Changing a minibinder against a Cohaesibacter histidine phosphatase family protein

The binder covers one face of a target helix, where alanine and leucine sit among polar side chains, together with a neighboring stretch bearing exposed aspartates. The target is a histidine phosphatase family protein from Cohaesibacter, possibly just one domain of it. All structures and binding outcomes here are computed; none is measured.

Target sequence: MLVRYLICPEVVADVERAASEQMLSDVAIEQLEIFARSDVLTGISYIFTSEWHGARQAGSVLAEHLTVRPVADPDMNECETMVIAPLPKRGVLDRIGQVFAKPLSGQLEGRETAQDAQDRIAAAYHLAMEQVIARGMRGDVLFVGHGRIGALLQCHLTGQSIGSQADAPLPGHHFAYDWGARKMLHGWRPMHELTTAMFAMPNDG

Starting binder, 80 residues: SSVEEMARRMIRMLEKLLKKLEEIKDASGGFNFTISDEDVQEFIKLLSLYIDYKHEISDENRKRLRDLLYGIRKIIRRSN

In silico complex, binder last:
């Protein structure tokens, strides 16, 4: 059983909408339609999304082509983005690295720490998978979420420390994970990369 | 309101189940313990209700249900 996690693709910045309410760009929708018809998603039987509009919209586009009803989960929503520590002169990527490398303590009132966020997404993931298993699992599982929370899930699945990864996941990137083997099949790659060359399945037989 | 009342009942049921499973685990010293099929089926039933209704439940009760279910799941997965 394969599990795939897709980061919500490009949204249109609209100053009159909250970050959670941004809509997918026309290019993102086109990319999702091409992705939905690719061999990469053959056998997807379950779709889970965050409650953010872009992720729900992406799930709906994919669900239409895959004949799967998506289920939204608020526990898949993106992490809070507050960065209080002084930034190195290296810019935004270093800021993201600080969040993942040094989880904030729970003493910062009203803010979810990186560890709290990881605990949240791990619970959401494992409970979704328990439901899939209980229903007699008939295919593969797709999650549509966000970059920061998705990176925390990846660390959890691989047993890596928060912030030990150098990869910065981008909108429209996805990873694949073998549930039974507990092994990453591939890390983050963009949807337009439609090759199965890194995804060898010698046991298809 | 009736969905919130159902959520509060589910919380009480999961709290009892978690306590029961923790006692079984602790009595074995945390190793080589078995969870009954009836308790596993109760977990699965409550998990299914949680998934079906979590978007209609208040954030407070939804988060409590999630944490209880995940705690129980960890014990079930450690059992023989």
């Amino acid at each position: 059983m394969l599990v795939r996690y897709l980061i919500c693709p490009e949204v249109v910045a609209d100053v009159e909408r909250a970050a959670s309410e941004q809509m997918l760009s026309d290019v993102a929708i086109e990319q999702l339609e091409i992705f939905a018809r690719s061999d990469v998603l053959t056998g997807i039987s379950y779709i889970f999304t965050s409650e953010w509009h872009g992720a729900r919209q992406a799930g709906s586009v994919l669900a239409e082509h895959l004949t799967v009803r998506p289920v939204a989960d608020p526990d898949m929503n993106e992490c809070e983005t507050m960065v209080i520590a002084p930034l190195p002169k290296r810019g935004v990527l270093d800021r993201i690295g600080q969040v993942f490398a040094k989880p904030l303590s729970g003493q910062l009132e009203g803010r979810e720490t990186a560890q709290d966020a990881q605990d949240r997404i791990a619970a959401a993931y494992h409970l979704a998978m328990e439901q899939v298993i209980a229903r007699g699992m008939r295919g593969d599982v797709l999650f549509v979420g966000h970059g920061r929370i998705g990176a925390l899930l990846q660390c959890h699945l691989t047993g890596q420390s928060i912030g030990s990864q150098a990869d910065a996941p981008l909108p429209g990137h996805h990873f694949a994970y073998d549930w039974g083997a507990r092994k990453m099949l591939h890390g983050w790659r963009p949807m337009h990369e439609l090759t199965t060359a890194m995804f060898a399945m010698p046991n298809d037989g | 309101s009736s969905v919130e009342e159902m959520a509060r009942r589910m919380i009480r049921m999961l709290e009892k189940l978690l306590k029961k499973l923790e006692e079984i685990k602790d009595a074995s010293g945390g190793f080589n313990f078995t969870i009954s099929d009836e308790d596993v089926q109760e977990f699965i039933k409550l998990l299914s209700l949680y998934i079906d209704y979590k978007h209609e439940i208040s954030d407070e009760n939804r988060k409590r249900l999630r944490d209880l279910l995940y705690g129980i799941r960890k014990i079930i997965r450690r059992s023989n």

The binder meets this surface with its second and third helices. Each mutant is built from and compared with the current lead, the best design so far, initially the starting binder. Residues belong to the binder unless marked as the target's.

1. Arg73Tyr with Ile76Leu greatly reduces predicted binding. In the third helix, Arg73 hydrogen-bonds to target His126 and forms a salt bridge with target Glu130, while Ile76 has no lasting contact. Tyrosine cannot supply that charge, but the mutant has no reliable placement, so neither change can be singled out.

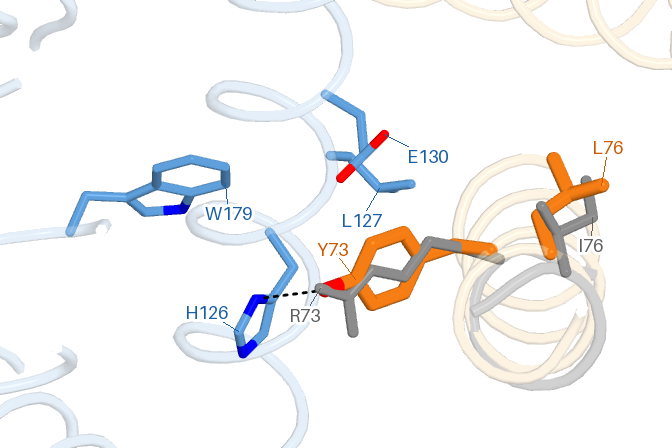
Arg73Tyr and Ile76Leu near target His126 and Glu130, with old side chains gray, new ones orange and target residues blue. Throughout, dashed lines are the polar contacts of just the one model drawn; some don't hold up in repeat predictions, and the text doesn't count them.

2. Ser48Asp plus Arg62Glu is strongly disfavored by the calculation, which finds no convincing docking. Ser48, in the second helix, hydrogen-bonds to target Gln131. Arg62, in the third, lies against target Pro74 and pairs with target Asp75. Glutamate there would plausibly turn attraction into repulsion.

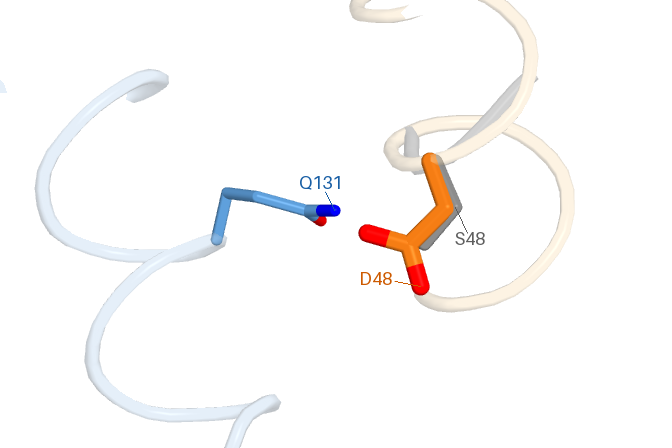
Ser48Asp beside target Gln131.

3. With Arg66Tyr and Tyr70His, predicted binding is sharply reduced and the pose becomes uncertain. Both lie in the third helix. Arg66 makes another salt bridge to target Asp75, and Tyr70 rests on target Ala123 and His126. Losing the charge, shrinking the ring, or both may be responsible.

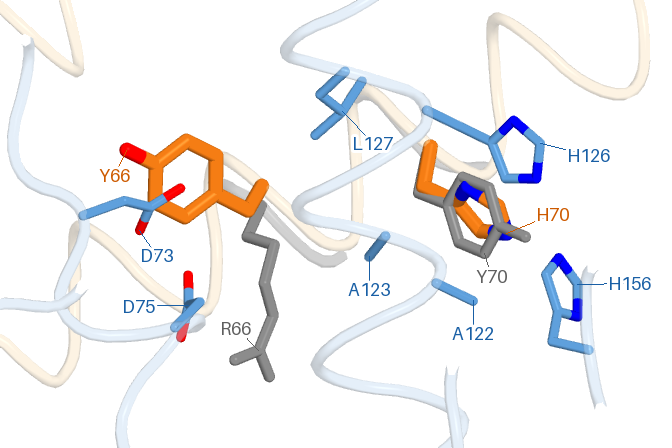
Arg66Tyr and Tyr70His near target Asp75, Ala123 and His126.

4. The calculation heavily disfavors Glu22Gln, Ile51Phe and Lys54Met together. Glu22, in the first helix, makes no regular contact. In the second, Ile51 touches target Gln131 and Lys54 pairs with target Asp73. Methionine gives up that salt bridge, but without a dependable pose the cause stays open.

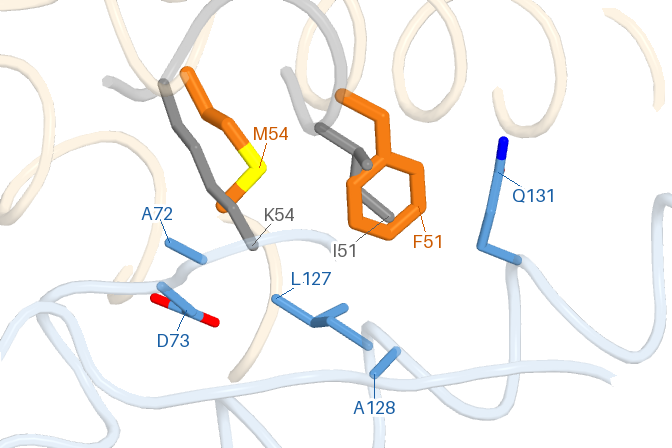
Ile51Phe and Lys54Met near target Asp73 and Gln131.

5. Leu47Ile and Arg77Tyr leave predicted binding much reduced. In the second helix, isoleucine sits against target Leu127 and Glu130 as leucine does. In the third, Tyr77 merely grazes target Arg182, whereas Arg77 forms a salt bridge with target Glu130. That loss may contribute, as may isoleucine's different branching.

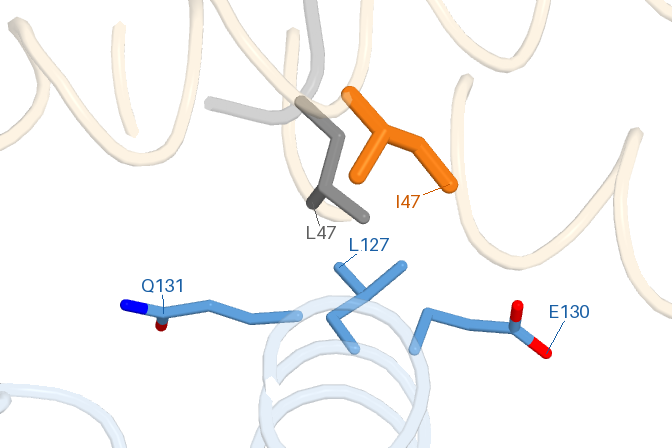
Leu47Ile against target Leu127, Glu130 and Gln131.

6. Ile51Phe with Arg73Tyr improves predicted binding, and this mutant becomes the current lead. Phe51 extends beyond target Gln131 to cover target Leu127 and Ala128, a nonpolar patch suited to a ring. Tyr73 keeps the hydrogen bond to target His126 and still leans on target Glu130, without the salt bridge.

Elsewhere, Leu47 reaches target Gln131, and Lys54 shifts from packing against target Asp73 to hydrogen-bonding with the backbone of target Ala72. Tyr50 loses its hydrogen bond to target Asp75, and Arg77 leaves target Glu130 to sit near the like-charged target Arg182. Broader packing may outweigh these costs. Both changes appear earlier in disfavored mutants, so their partners evidently matter.

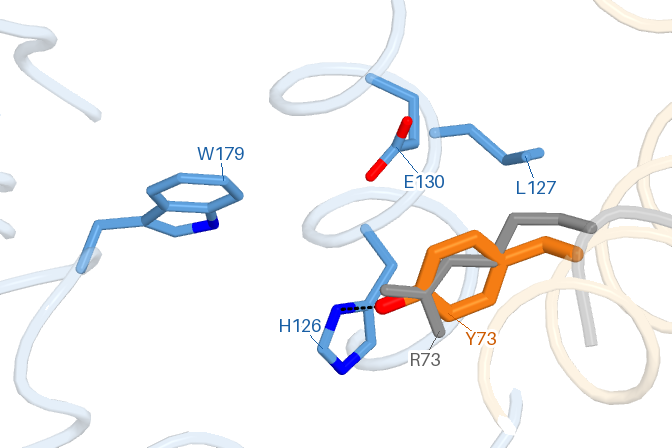
Arg73Tyr beside target His126, Leu127 and Glu130.

7. Predicted binding is severely reduced by Phe43Tyr and His55Phe, both in the second helix, and no trustworthy pose emerges. Phe43 only brushes target Leu127, but His55 lies on target Ala72 and hydrogen-bonds to its backbone. Phenylalanine lacks the ring nitrogens for that bond, a possible explanation.

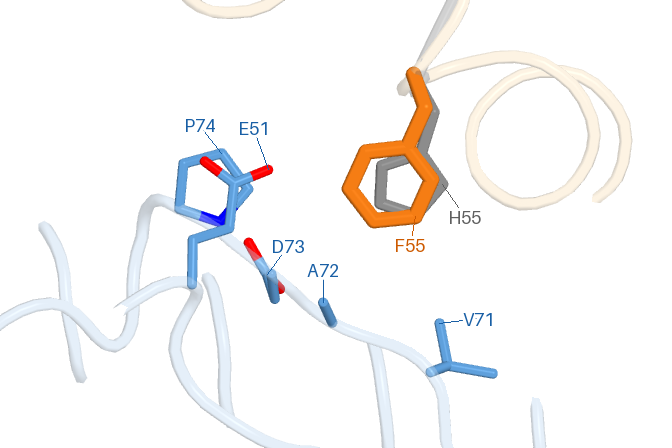
His55Phe near target Val71, Ala72 and Asp73.

8. Combining Ser48Asp, Leu69Asn and Tyr70Phe is strongly disfavored by the calculation, leaving the binder's placement unclear. Ser48 now hardly meets target Gln131. In the third helix, Leu69 contacts target Leu127, and Tyr70 spans target Ala122, Ala123 and His126. Polar asparagine may suit a leucine partner poorly, though the added charge or missing hydroxyl could also matter.

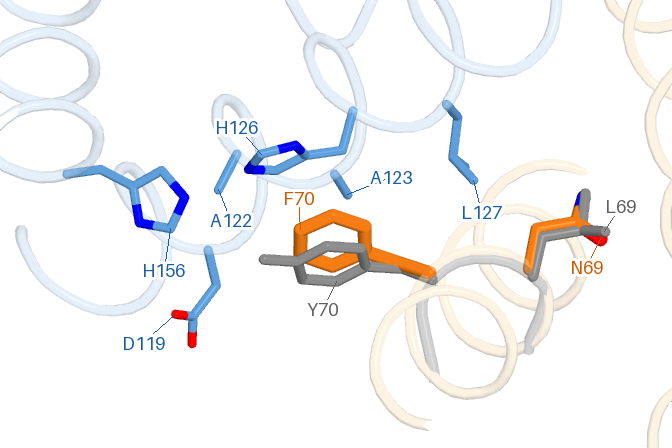
Leu69Asn and Tyr70Phe near target Ala123, His126 and Leu127.

9. For Ser48Lys with Asp52Asn, predicted binding is far weaker. The second helix loses the salt bridge from Asp52 to target Arg135, and the binder docks differently: Lys48 hydrogen-bonds to the backbone of target Ile84, while Asn52 skims residues including target Glu80 and Arg148. Making this helix more positive near target Arg135 may discourage the original pose.

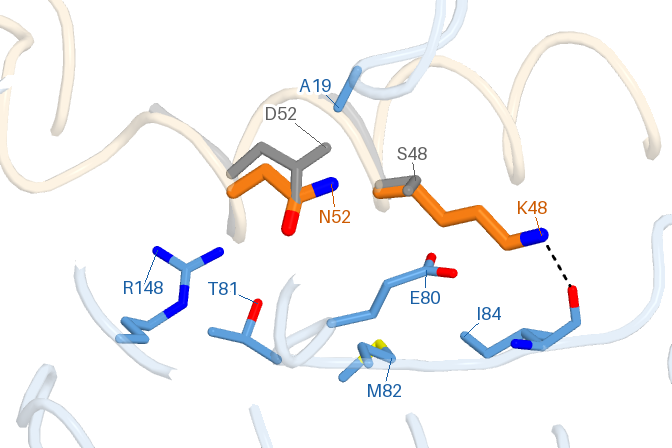
Ser48Lys and Asp52Asn near target Glu80, Ile84 and Arg148.

10. Phe43Tyr, Lys54Met and Asp67Asn are favored by the calculation, and all three carry into the current lead. Tyrosine's hydroxyl allows a new hydrogen bond to target Glu130. Met54 gives up lysine's hydrogen bond to the backbone of target Ala72 and lays its flexible chain against target Asp73. Position 67, in the third helix, has no persistent contact either way. The gain belongs to the combination.

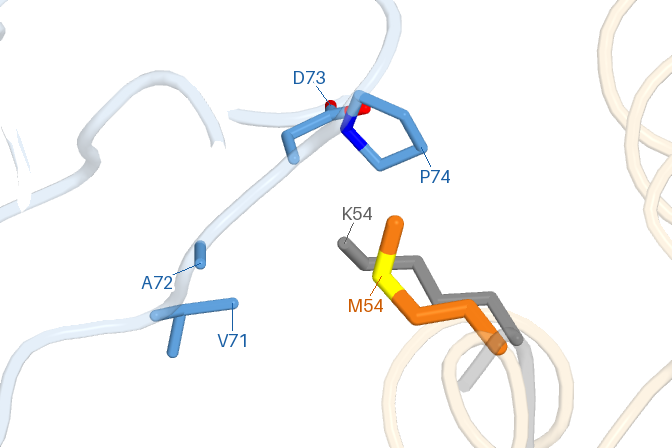
Lys54Met beside target Ala72, Asp73 and Pro74.

11. His55Glu and Tyr70Leu reduce predicted binding drastically, with no credible docking. Glutamate would replace the histidine bonded to target Ala72 with a negative charge near target Asp73. Leucine offers less surface than tyrosine to target Ala122, Ala123 and His126. Either could be costly.

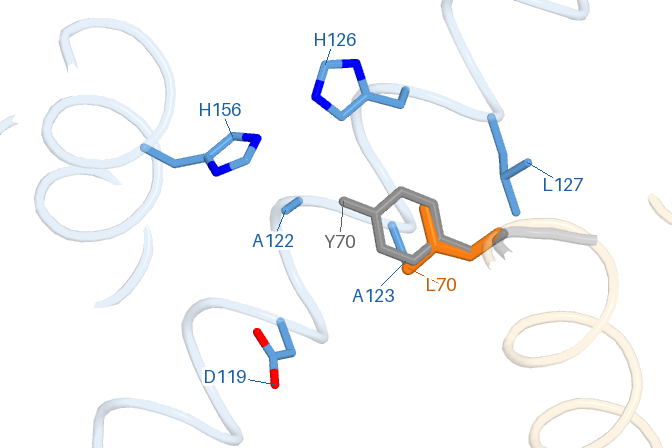
Tyr70Leu near target Ala122, Ala123 and His126.

12. The pair Arg62Glu and Tyr73Arg is heavily disfavored, and the calculation settles on no firm pose. Tyr73 contacts target His126 and Glu130, which arginine also reaches in the starting binder. Suspicion therefore leans toward the charge reversal at position 62, opposite target Asp75.

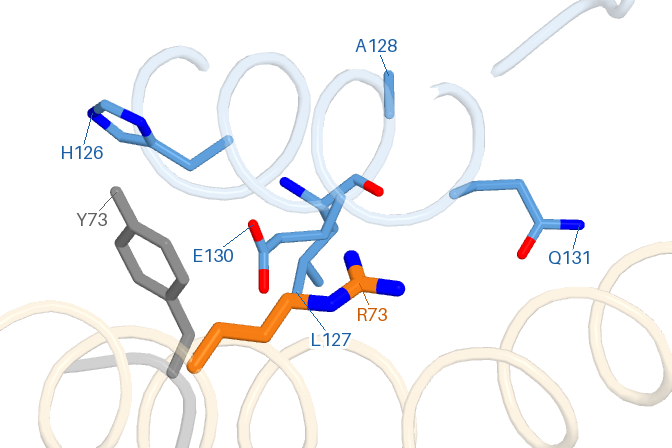
Tyr73Arg near target His126 and Glu130.

13. Ile44Ser, Tyr73Arg and Arg77Tyr reduce predicted binding. Arg73 keeps the hydrogen bond to target His126 and regains its salt bridge to target Glu130, while Tyr77 replaces a like-charge encounter with a hydrogen bond to target Arg182. However, Tyr43 loses its bond to target Glu130, and Ser44 drops isoleucine's faint contact with target Ala134. Attractive new contacts do not guarantee a net gain.

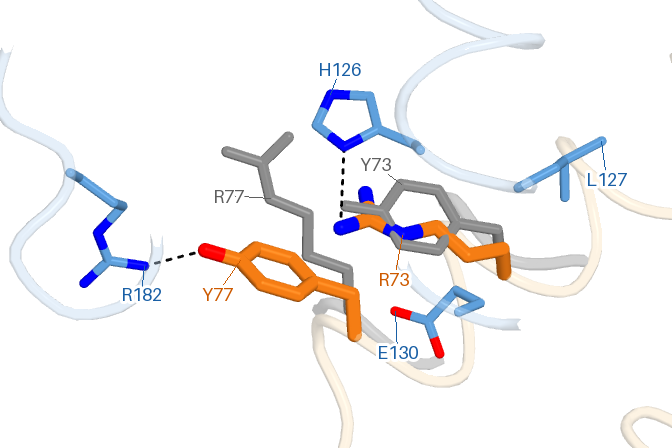
Tyr73Arg and Arg77Tyr near target His126, Glu130 and Arg182.

14. Predicted binding is greatly reduced with Met54Leu, His55Arg and Tyr73Phe, and the complex cannot be placed with confidence. Phenylalanine lacks the hydroxyl for bonding to target His126. Branched leucine and long arginine may also fit less well where Met54 and His55 meet target Asp73 and Ala72.

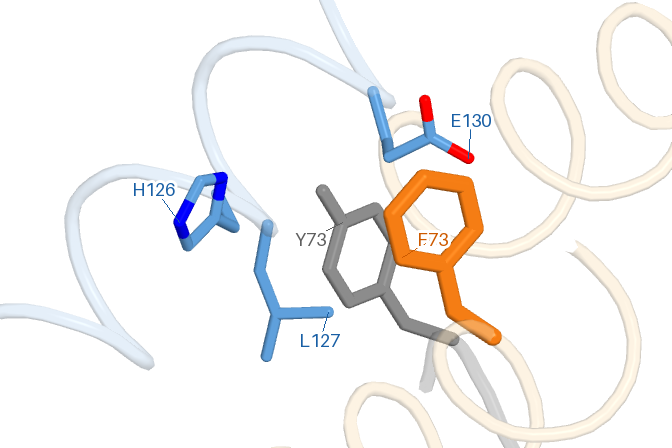
Tyr73Phe beside target His126, Leu127 and Glu130.

15. Tyr43Arg plus Tyr73His is strongly disfavored by the calculation. Both tyrosines contact target Glu130, and Tyr73 also bonds to target His126. Arginine could in principle pair with the glutamate, and histidine may be too short, but no reliable pose is available to check either idea.

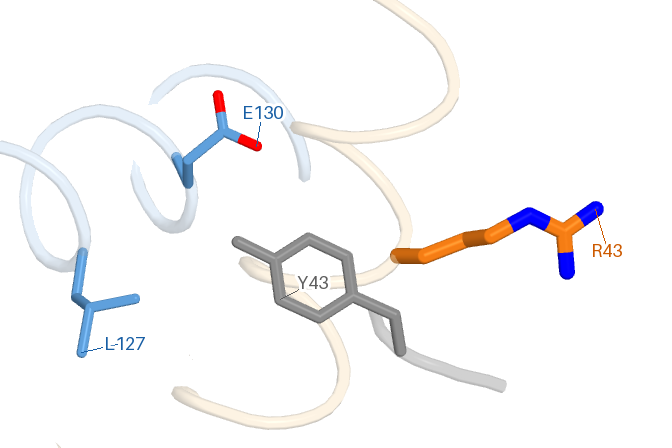
Tyr43Arg near target Leu127 and Glu130.

16. With Asp52Pro and Arg62Asn, predicted binding is much reduced. Asp52 only lightly touches target Arg135, but proline can distort a helix, and asparagine cannot replace the salt bridge from Arg62 to target Asp75. The binder relocates, putting Pro52 on target Ala19 and Asn62 on target Leu104.

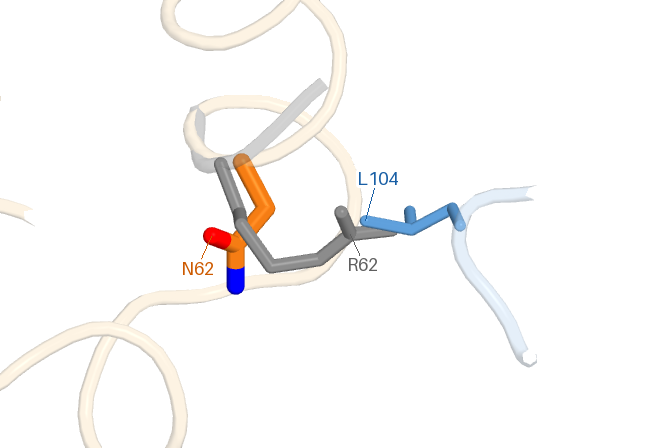
Arg62Asn beside target Leu104.

17. Leu47Phe with Arg62Glu sharply reduces predicted binding. Leu47 nestles among target Leu127, Glu130 and Gln131, whereas Phe47, in a different pose, meets target Met82, Ile96, Val99 and Phe100. Glu62 grazes target Leu104, having left target Pro74 and Asp75. Crowding and charge repulsion are both plausible causes.

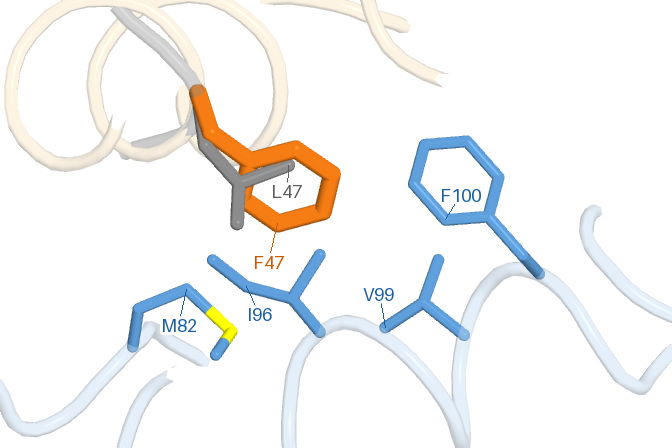
Leu47Phe among target Met82, Ile96, Val99 and Phe100.

The best design overall is mutant 10, carrying Phe43Tyr, Ile51Phe, Lys54Met, Asp67Asn and Arg73Tyr. Its interface is confidently modelled, and its predicted binding is greatly improved over the start.

Final binder: SSVEEMARRMIRMLEKLLKKLEEIKDASGGFNFTISDEDVQEYIKLLSLYFDYMHEISDENRKRLRNLLYGIYKIIRRSN

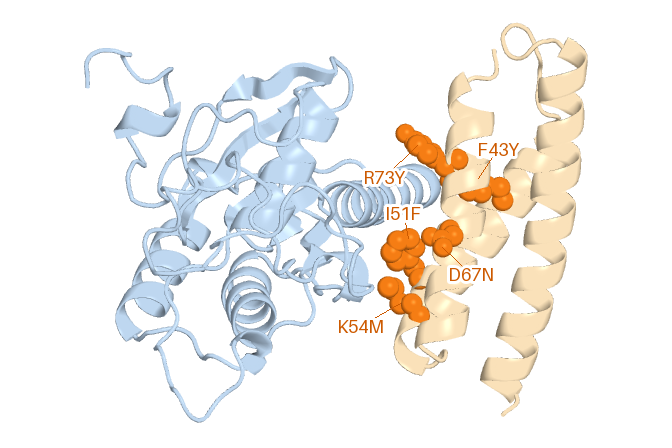
The final complex, with the target pale blue, the binder pale orange and side chains that differ from the start as orange spheres.

The predictions favor nonpolar coverage of target Leu127 by Leu47, Phe51 and Leu69, with Tyr70 lying across target Ala122, Ala123 and His126. They favor tyrosines at 43 and 73, whose hydroxyls can bond to target Glu130 and His126 respectively. On the neighboring stretch, they favor Arg62 and Arg66 paired with target Asp75, Met54 against target Asp73, and His55 bonded to the backbone of target Ala72.

The calculations argue against acidic side chains near those target aspartates, proline within the second helix, and stripping out hydrogen-bonding groups at 55 or 73. Every mutant replacing Arg62, His55 or Tyr70 is strongly disfavored. Since no change is tested alone, these preferences remain inferences from combinations.